# Edits to a minibinder against a diguanylate cyclase domain-containing protein

The target is a diguanylate cyclase domain-containing protein from Gammaproteobacteria.

Target sequence: AHDSLTGLPNRVTFNELLDQSIKLARRDQSKCAVLFIDLDRFKIINDSLGHAAGDLLLVETSRRLRACLAESDVVARFGGDEFVVILN

Starting binder: MSAPESRALERLRRRDPRYRLVASRSAGGGVELFMVVPEDVDPDEPGAEYEATLVLYDEGDDDVDNAIFLRATVVNLRF

The two are predicted to dock like this:
């Protein structure tokens, strides 16, 4: 249940991970944040530089998101230029 | 604030001068994430929902023009 382009969890897997994060945060009386993300100007990049360039941007965005977040945090791609992050 | 962070924030403020840096995060993977929000947002407010700009900067890159800018809607959950 992973996105084939980036290797990130897809929407289905994300929903399962979110449920788990909420249960843990509720149990521990802690907090988490959900970030609904899109790329600024993604359509312009696809239109001007082609879909291969757009795909490379999505892959690099995926790499950078994973690299700056902890193992307990979640990164997923829903499709297109949409990413979602859980910060625990 | 690092020089790349300052240049990125300056670029964002040319578009909207109300933005300010509220967070910076790195997990040792060579990439820094920082978050810029409108001045009237309290990112620590429980249950808050707000819009932010995220900047993903590769720490090994001297060229801030290689930063990736993301729009984000942030939803804080507290239990």
């Amino acid at each position: 249940a992973h996105d084939s382009l980036t290797g990130l969890p897809n929407r289905v897997t994300f929903n399962e991970l979110l449920d788990q994060s909420i249960k843990l945060a509720r149990r521990d009386q802690s907090k988490c944040a959900v970030l609904f993300i899109d790329l600024d100007r993604f359509k312009i990049i696809n239109d001007s530089l082609g879909h291969a360039a757009g795909d490379l941007l999505l892959v690099e965005t995926s790499r950078r998101l994973r690299a700056c977040l902890a193992e307990s945090d979640v990164v997923a791609r829903f499709g297109g230029d949409e990413f979602v992050v859980i910060l625990n | 604030m690092s020089a790349p962070e300052s240049r990125a924030l300056e670029r964002l403020r040319r578009r909207d001068p109300r933005y300010r840096l509220v967070a910076s995060r790195s997990a040792g993977g060579g990439v820094e994430l920082f978050m810029v929000v409108p001045e009237d947002v309290d990112p620590d407010e429980p249950g808050a929902e707000y819009e932010a700009t995220l900047v993903l900067y590769d720490e090994g890159d001297d060229d801030v023009d290689n930063a990736i800018f993301l729009r984000a809607t942030v939803v804080n959950l507290r239990f």

All structures and effects on binding are computed estimates, and none has been tested experimentally.

## 1. Arg25→Leu, Leu56→Asp, Phe79→Ile

Binder Arg25 forms a salt bridge with target Asp73, and Leu56 packs against target Arg64 and Leu65. Phe79 rests on target Ile22, Ala25 and Arg26.

One would expect this variant to bind much more weakly than the starting baseline. Leu25 trades the salt bridge for contact with target Leu87, Asp56 sits near the like-charged target Glu60, and Ile79 no longer reaches target Ile22. Any of these could contribute.

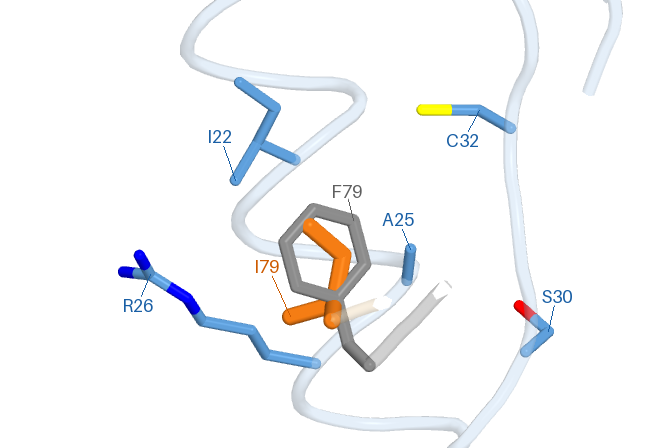
Phe79→Ile beside target Ile22, Ala25 and Arg26, with the old side chain gray, the new one orange and target residues blue. Here and below, any dashes link polar atoms that lie close in one sampled model; the discussion ignores those that don't recur across predictions.

## 2. Leu56→Lys, Ala67→Glu, Ile68→Val

Besides packing, binder Leu56 makes a backbone hydrogen bond to target Arg64, which Ala67 only grazes. Ile68 lies against target Leu57, Glu60, Thr61 and Arg64.

The edits sharply reduce predicted binding, and no reliable complex emerges. Charging one hydrophobic contact while shortening another may undermine packing on this target helix.

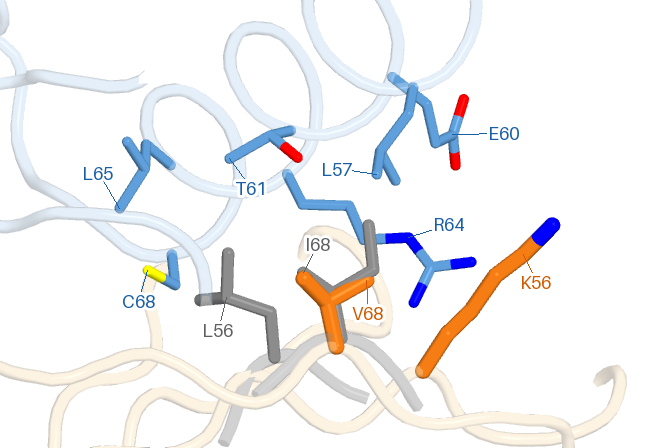
Ile68→Val and Leu56→Lys near target Leu57, Thr61, Arg64 and Leu65.

## 3. Gly29→Asp, Val31→Leu, Pro38→Leu

Binder Gly29 brushes target Ala67, Val31 contacts target Arg64, Ala67 and Cys68, and Pro38 has no stable partner.

Affinity is estimated to be higher than the baseline's, and all three edits are kept. Leu31 packs on target Arg64 and Cys68, while Asp29 and Leu38 make no lasting contact. Binder Phe69 gains a backbone hydrogen bond with target Asp40. Extended strand pairing may help, but no single edit can be credited.

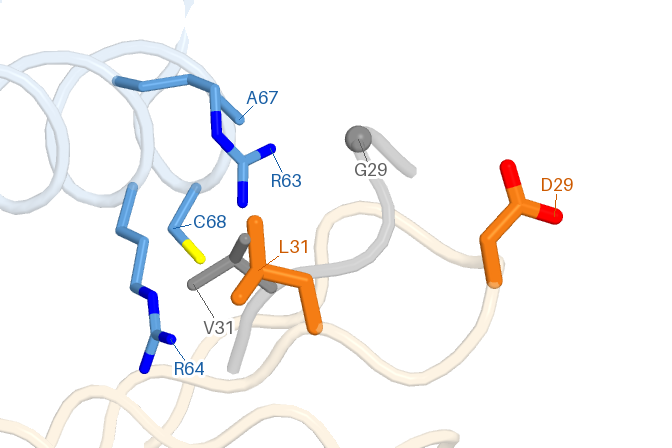
Val31→Leu and Gly29→Asp near target Arg64, Ala67 and Cys68.

## 4. Val75→Tyr

Binder Val75, in the fourth strand, pairs its backbone with target Val34 and packs on target Phe36.

The variant is predicted to bind about as tightly as the baseline, which is retained. Tyr75 preserves both interactions, so the larger ring appears to fit without adding much.

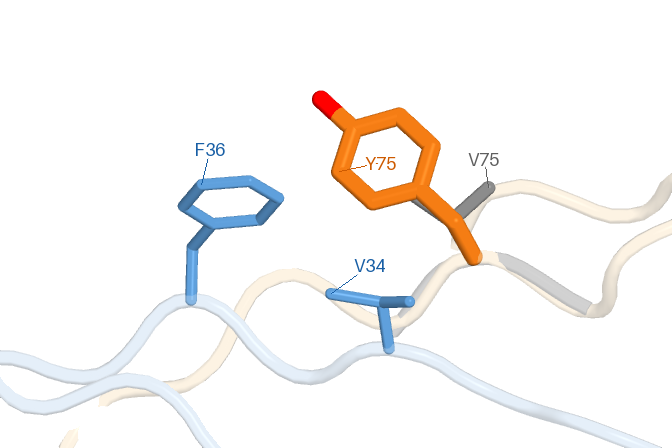
Val75→Tyr with target Val34 and Phe36.

## 5. Tyr19→Leu

Binder Tyr19, in the first strand, has no persistent target contact.

The predicted result is an affinity gain, and this variant becomes the baseline. Leu19 also stays off the target. Binder Asp58 regains a salt bridge with target Arg63 but approaches target Glu60, so the contacts offer no clear explanation.

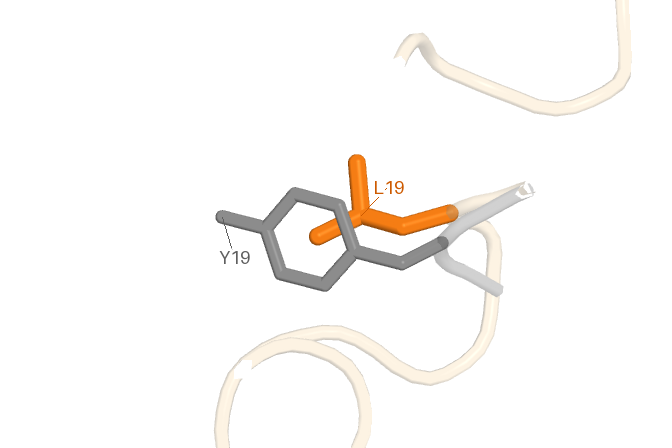
Tyr19→Leu, with no target residue close enough to draw.

## 6. Val75→Phe

Binder Val75 still meets target Val34 and Phe36.

With phenylalanine here, the modeled binder ends up binding about as well as before, and the baseline stands. Phe75 keeps both contacts. As with tyrosine, the backbone bond probably matters more than added bulk.

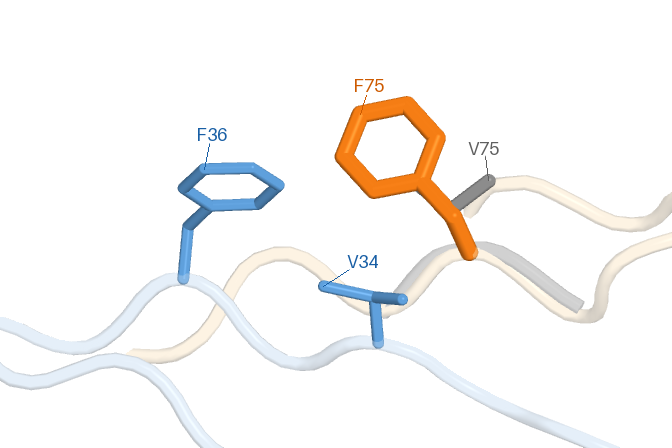
Val75→Phe with target Val34 and Phe36.

## 7. Leu31→Phe, Leu54→Phe, Leu70→Met

Binder Leu31 touches target Arg64, and Leu54 touches target Ile37. Leu70 sits among target Ile37, Leu39, Thr61 and Leu65.

One would expect far weaker binding than the baseline's. The complex cannot be modeled with confidence. All three replacements are hydrophobic, which suggests that shape matters too: the rings or the longer methionine may crowd the interface.

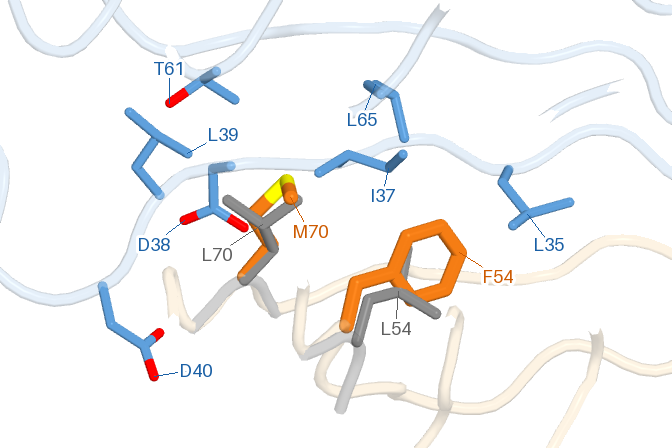
Leu70→Met and Leu54→Phe near target Leu35, Ile37, Leu39 and Thr61.

## 8. Ala27→Val, Tyr57→Gln, Ala72→Val

Binder Ala27 packs on target Ala67. Tyr57 skims target Arg64, and Ala72 skims target Phe36 and Ile37.

These edits reduce predicted binding and are dropped. Val27 meets target Cys68, Val72 packs on target Leu35 and Ile37, and Gln57 remains peripheral. However, binder Leu33, Leu54 and Arg25 lose target Cys68, Ile37 and Asp73, respectively. The added bulk may displace established contacts.

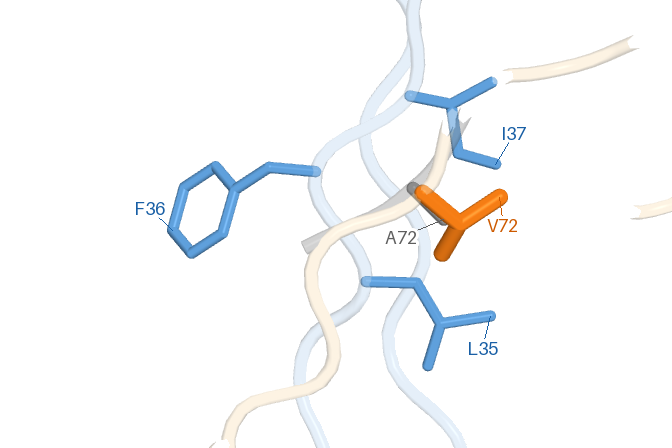
Ala72→Val beside target Leu35, Phe36 and Ile37.

## 9. Leu54→Ile, Asn66→Arg, Ile68→Gln

Binder Leu54 contacts target Ile37, Asn66 lightly touches target Arg64, and Ile68 covers target Leu57, Glu60, Thr61 and Arg64.

Estimated affinity is lower than that of the baseline, which stays. Gln68 exchanges its packing for a hydrogen bond to target Thr61, Ile54 only grazes target Leu35, and Arg66 finds no partner. The new bond probably cannot compensate for the lost hydrophobic contact.

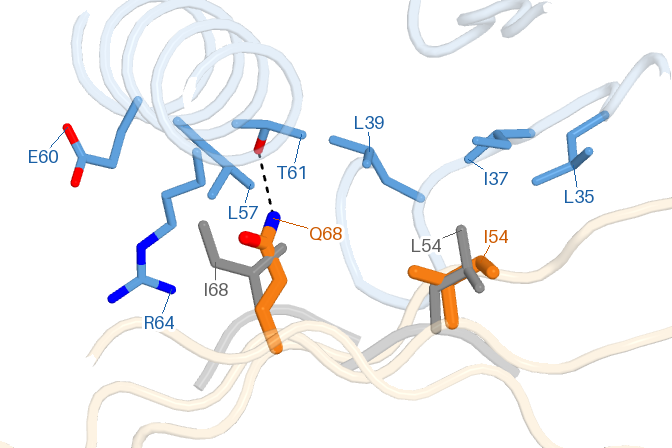
Ile68→Gln and Leu54→Ile near target Leu35, Ile37, Leu57 and Thr61.

## 10. Asn66→Asp

Binder Asn66 lies in a loop, just within reach of target Arg64.

The variant is predicted to bind more tightly and becomes the baseline. Asp66 makes no stable contact, and binder Asp58 loses its salt bridge with target Arg63. Negative charge may suit these target arginines at longer range, although no direct contact accounts for the gain.

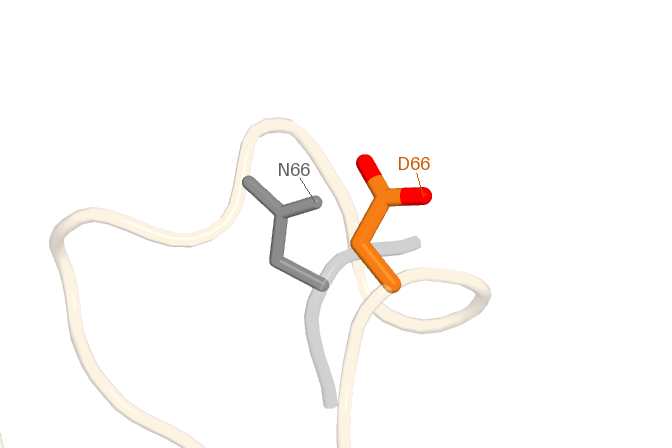
Asn66→Asp, with no target residue close enough to draw.

## 11. Ser2→Thr, Arg7→Ala, Glu59→Ala

Binder Ser2 and Glu59 sit in loops and Arg7 in the helix, none steadily touching the target.

The prediction is an affinity loss, so the edits are discarded. The new residues make no lasting contacts either, while the salt bridge to target Arg64 passes from binder Asp61 to Asp66. Removing Glu59 could weaken attraction to the target arginines, but the cause is unresolved.

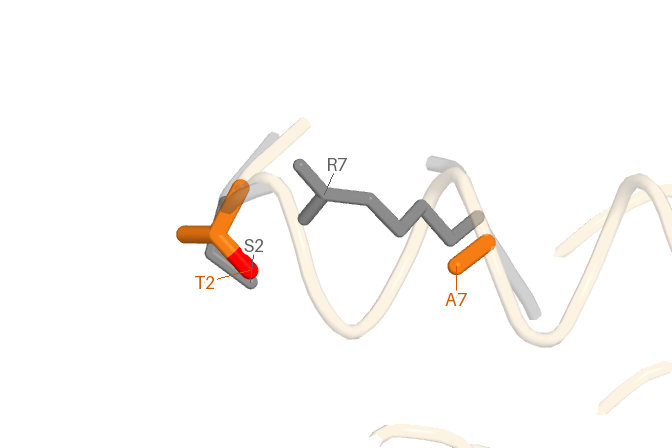
Ser2→Thr and Arg7→Ala, with no target residue close enough to draw.

## 12. Gly47→Asn

Binder Gly47, in the third strand, makes no regular target contact.

With this edit, the binder ends up binding worse in the prediction, and glycine stays. Asn47 also lacks a partner, but binder Leu77 and Phe79 lose packing on target Val34 and Cys32. The effect is presumably indirect, perhaps through backbone geometry that favors glycine.

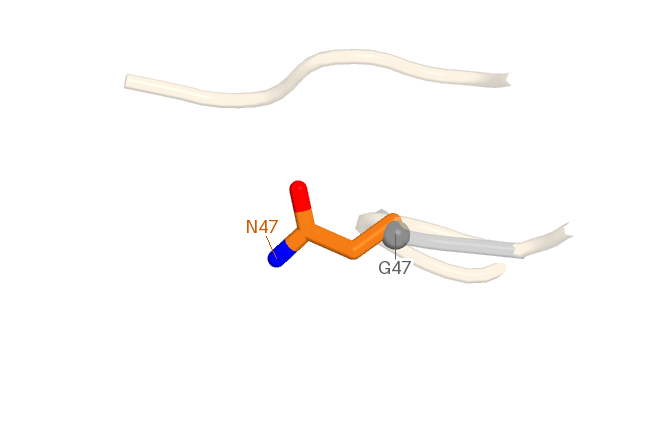
Gly47→Asn, with no target residue close enough to draw.

## 13. Met35→Leu

Binder Met35, in the second strand, has no consistent target partner.

One would expect this variant to bind much more weakly, and it is not kept. The new leucine packs on target Leu35, yet the salt bridges from binder Arg25 to target Asp73 and from binder Asp61 to target Arg64 disappear. The branched side chain may shift how the binder's sheet sits.

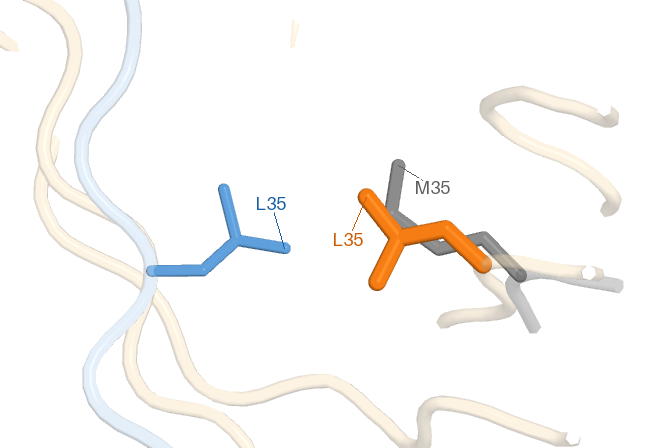
Binder Met35→Leu beside target Leu35.

## 14. Ser2→Thr, Ser6→Arg, Arg15→Glu

Binder Ser2 and the helix residues Ser6 and Arg15 have no stable target contacts.

The edits leave predicted binding essentially as it was, and the baseline remains. The replacements stay clear of the target too, which probably explains why even a charge reversal is tolerated.

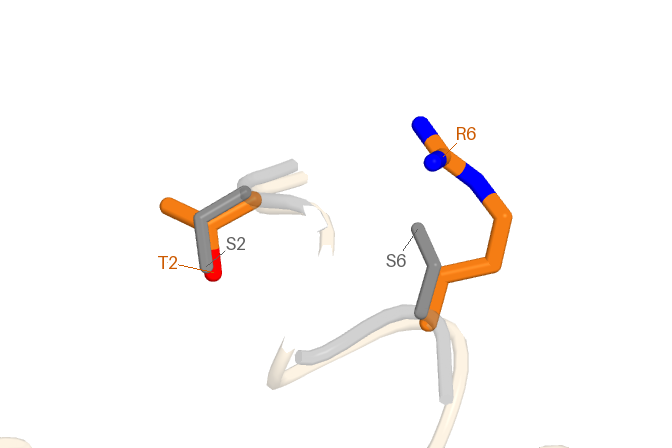
Ser2→Thr and Ser6→Arg, with no target residue close enough to draw.

## 15. Tyr57→Leu

Binder Tyr57, in the third strand, makes only glancing contact with target Arg64.

Affinity is estimated to be far below the baseline's, so tyrosine stays. The leucine is equally peripheral, but binder Asp61 loses its salt bridge, and Leu77 and Phe79 lose some packing. Since the variant with glutamine here also fares worse, the ring may support the binder's own fold.

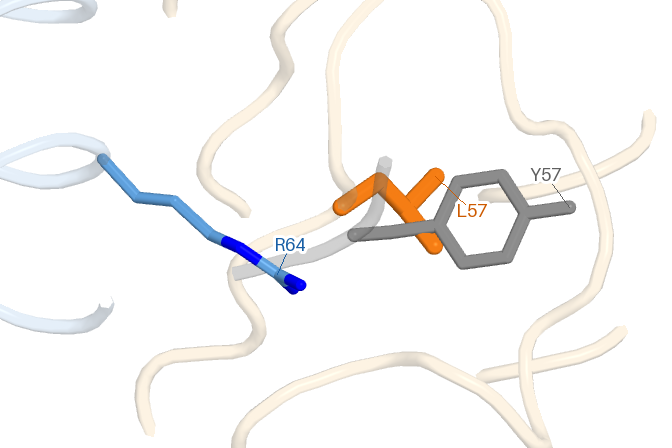
Tyr57→Leu near target Arg64.

## 16. Asp58→Trp, Asp61→Tyr, Val75→Leu

Binder Asp58 brushes target Arg63 and Arg64, and Asp61 forms a salt bridge with the latter. Val75 contacts target Val34 and Phe36.

A large affinity loss is predicted, and the baseline holds. Trp58 scarcely reaches target Arg64, and Tyr61 loses the salt bridge. Leu75 keeps its backbone bond but no longer packs on target Phe36. Removing acidic residues beside the target arginines is a plausible contributor.

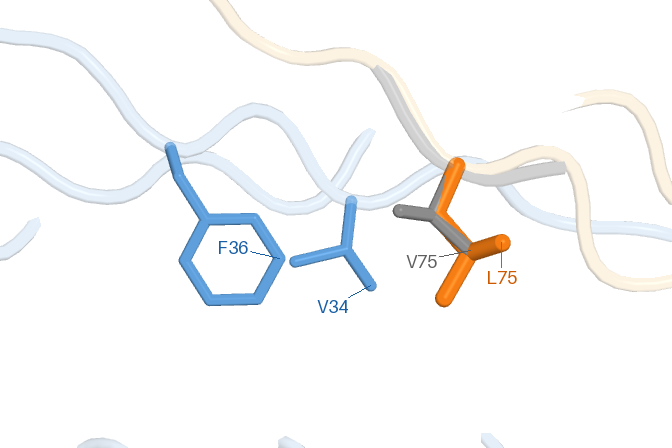
Val75→Leu with target Val34 and Phe36.

## Final design and what the target favors

The best design, from step 10, carries Tyr19→Leu, Gly29→Asp, Val31→Leu, Pro38→Leu and Asn66→Asp. It is predicted to bind far better than the starting binder, with a confidently modeled interface.

Final binder: MSAPESRALERLRRRDPRLRLVASRSAGDGLELFMVVLEDVDPDEPGAEYEATLVLYDEGDDDVDDAIFLRATVVNLRF

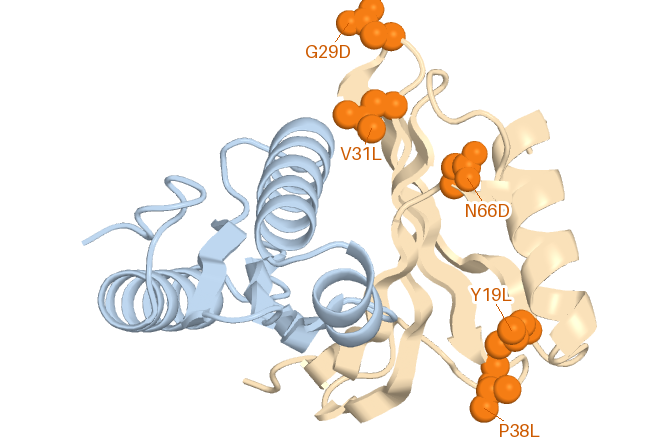
The final complex, with the target pale blue, the binder pale orange and side chains that differ from the start as orange spheres.

The predictions favor strand pairing, in which the backbones of binder residues 69, 71, 73, 75 and 77 bond to target Asp40, Asp38, Phe36, Val34 and Cys32. Position 75 accepts valine or an aromatic ring about equally.

Alongside this strand, the favored side chains are aliphatic. Binder Leu54 and Leu70 cover target Ile37, while Leu31, Leu33, Leu56 and Ile68 lie along the target helix from Leu57 to Cys68. Binder Leu77 and Phe79 pack near target Ile22. Salt bridges join binder Arg25, Asp61 and Arg71 to target Asp73, Arg64 and Asp38, respectively, and an acidic loop including binder Asp66 appears to suit the target's arginines.

The predictions disfavor variants that add polarity or bulk at the hydrophobic contacts or remove the loop's acidic residues, although that evidence comes from combined edits. They also favor keeping binder Met35, Gly47 and Tyr57, which scarcely touch the target but each lower predicted binding when replaced alone.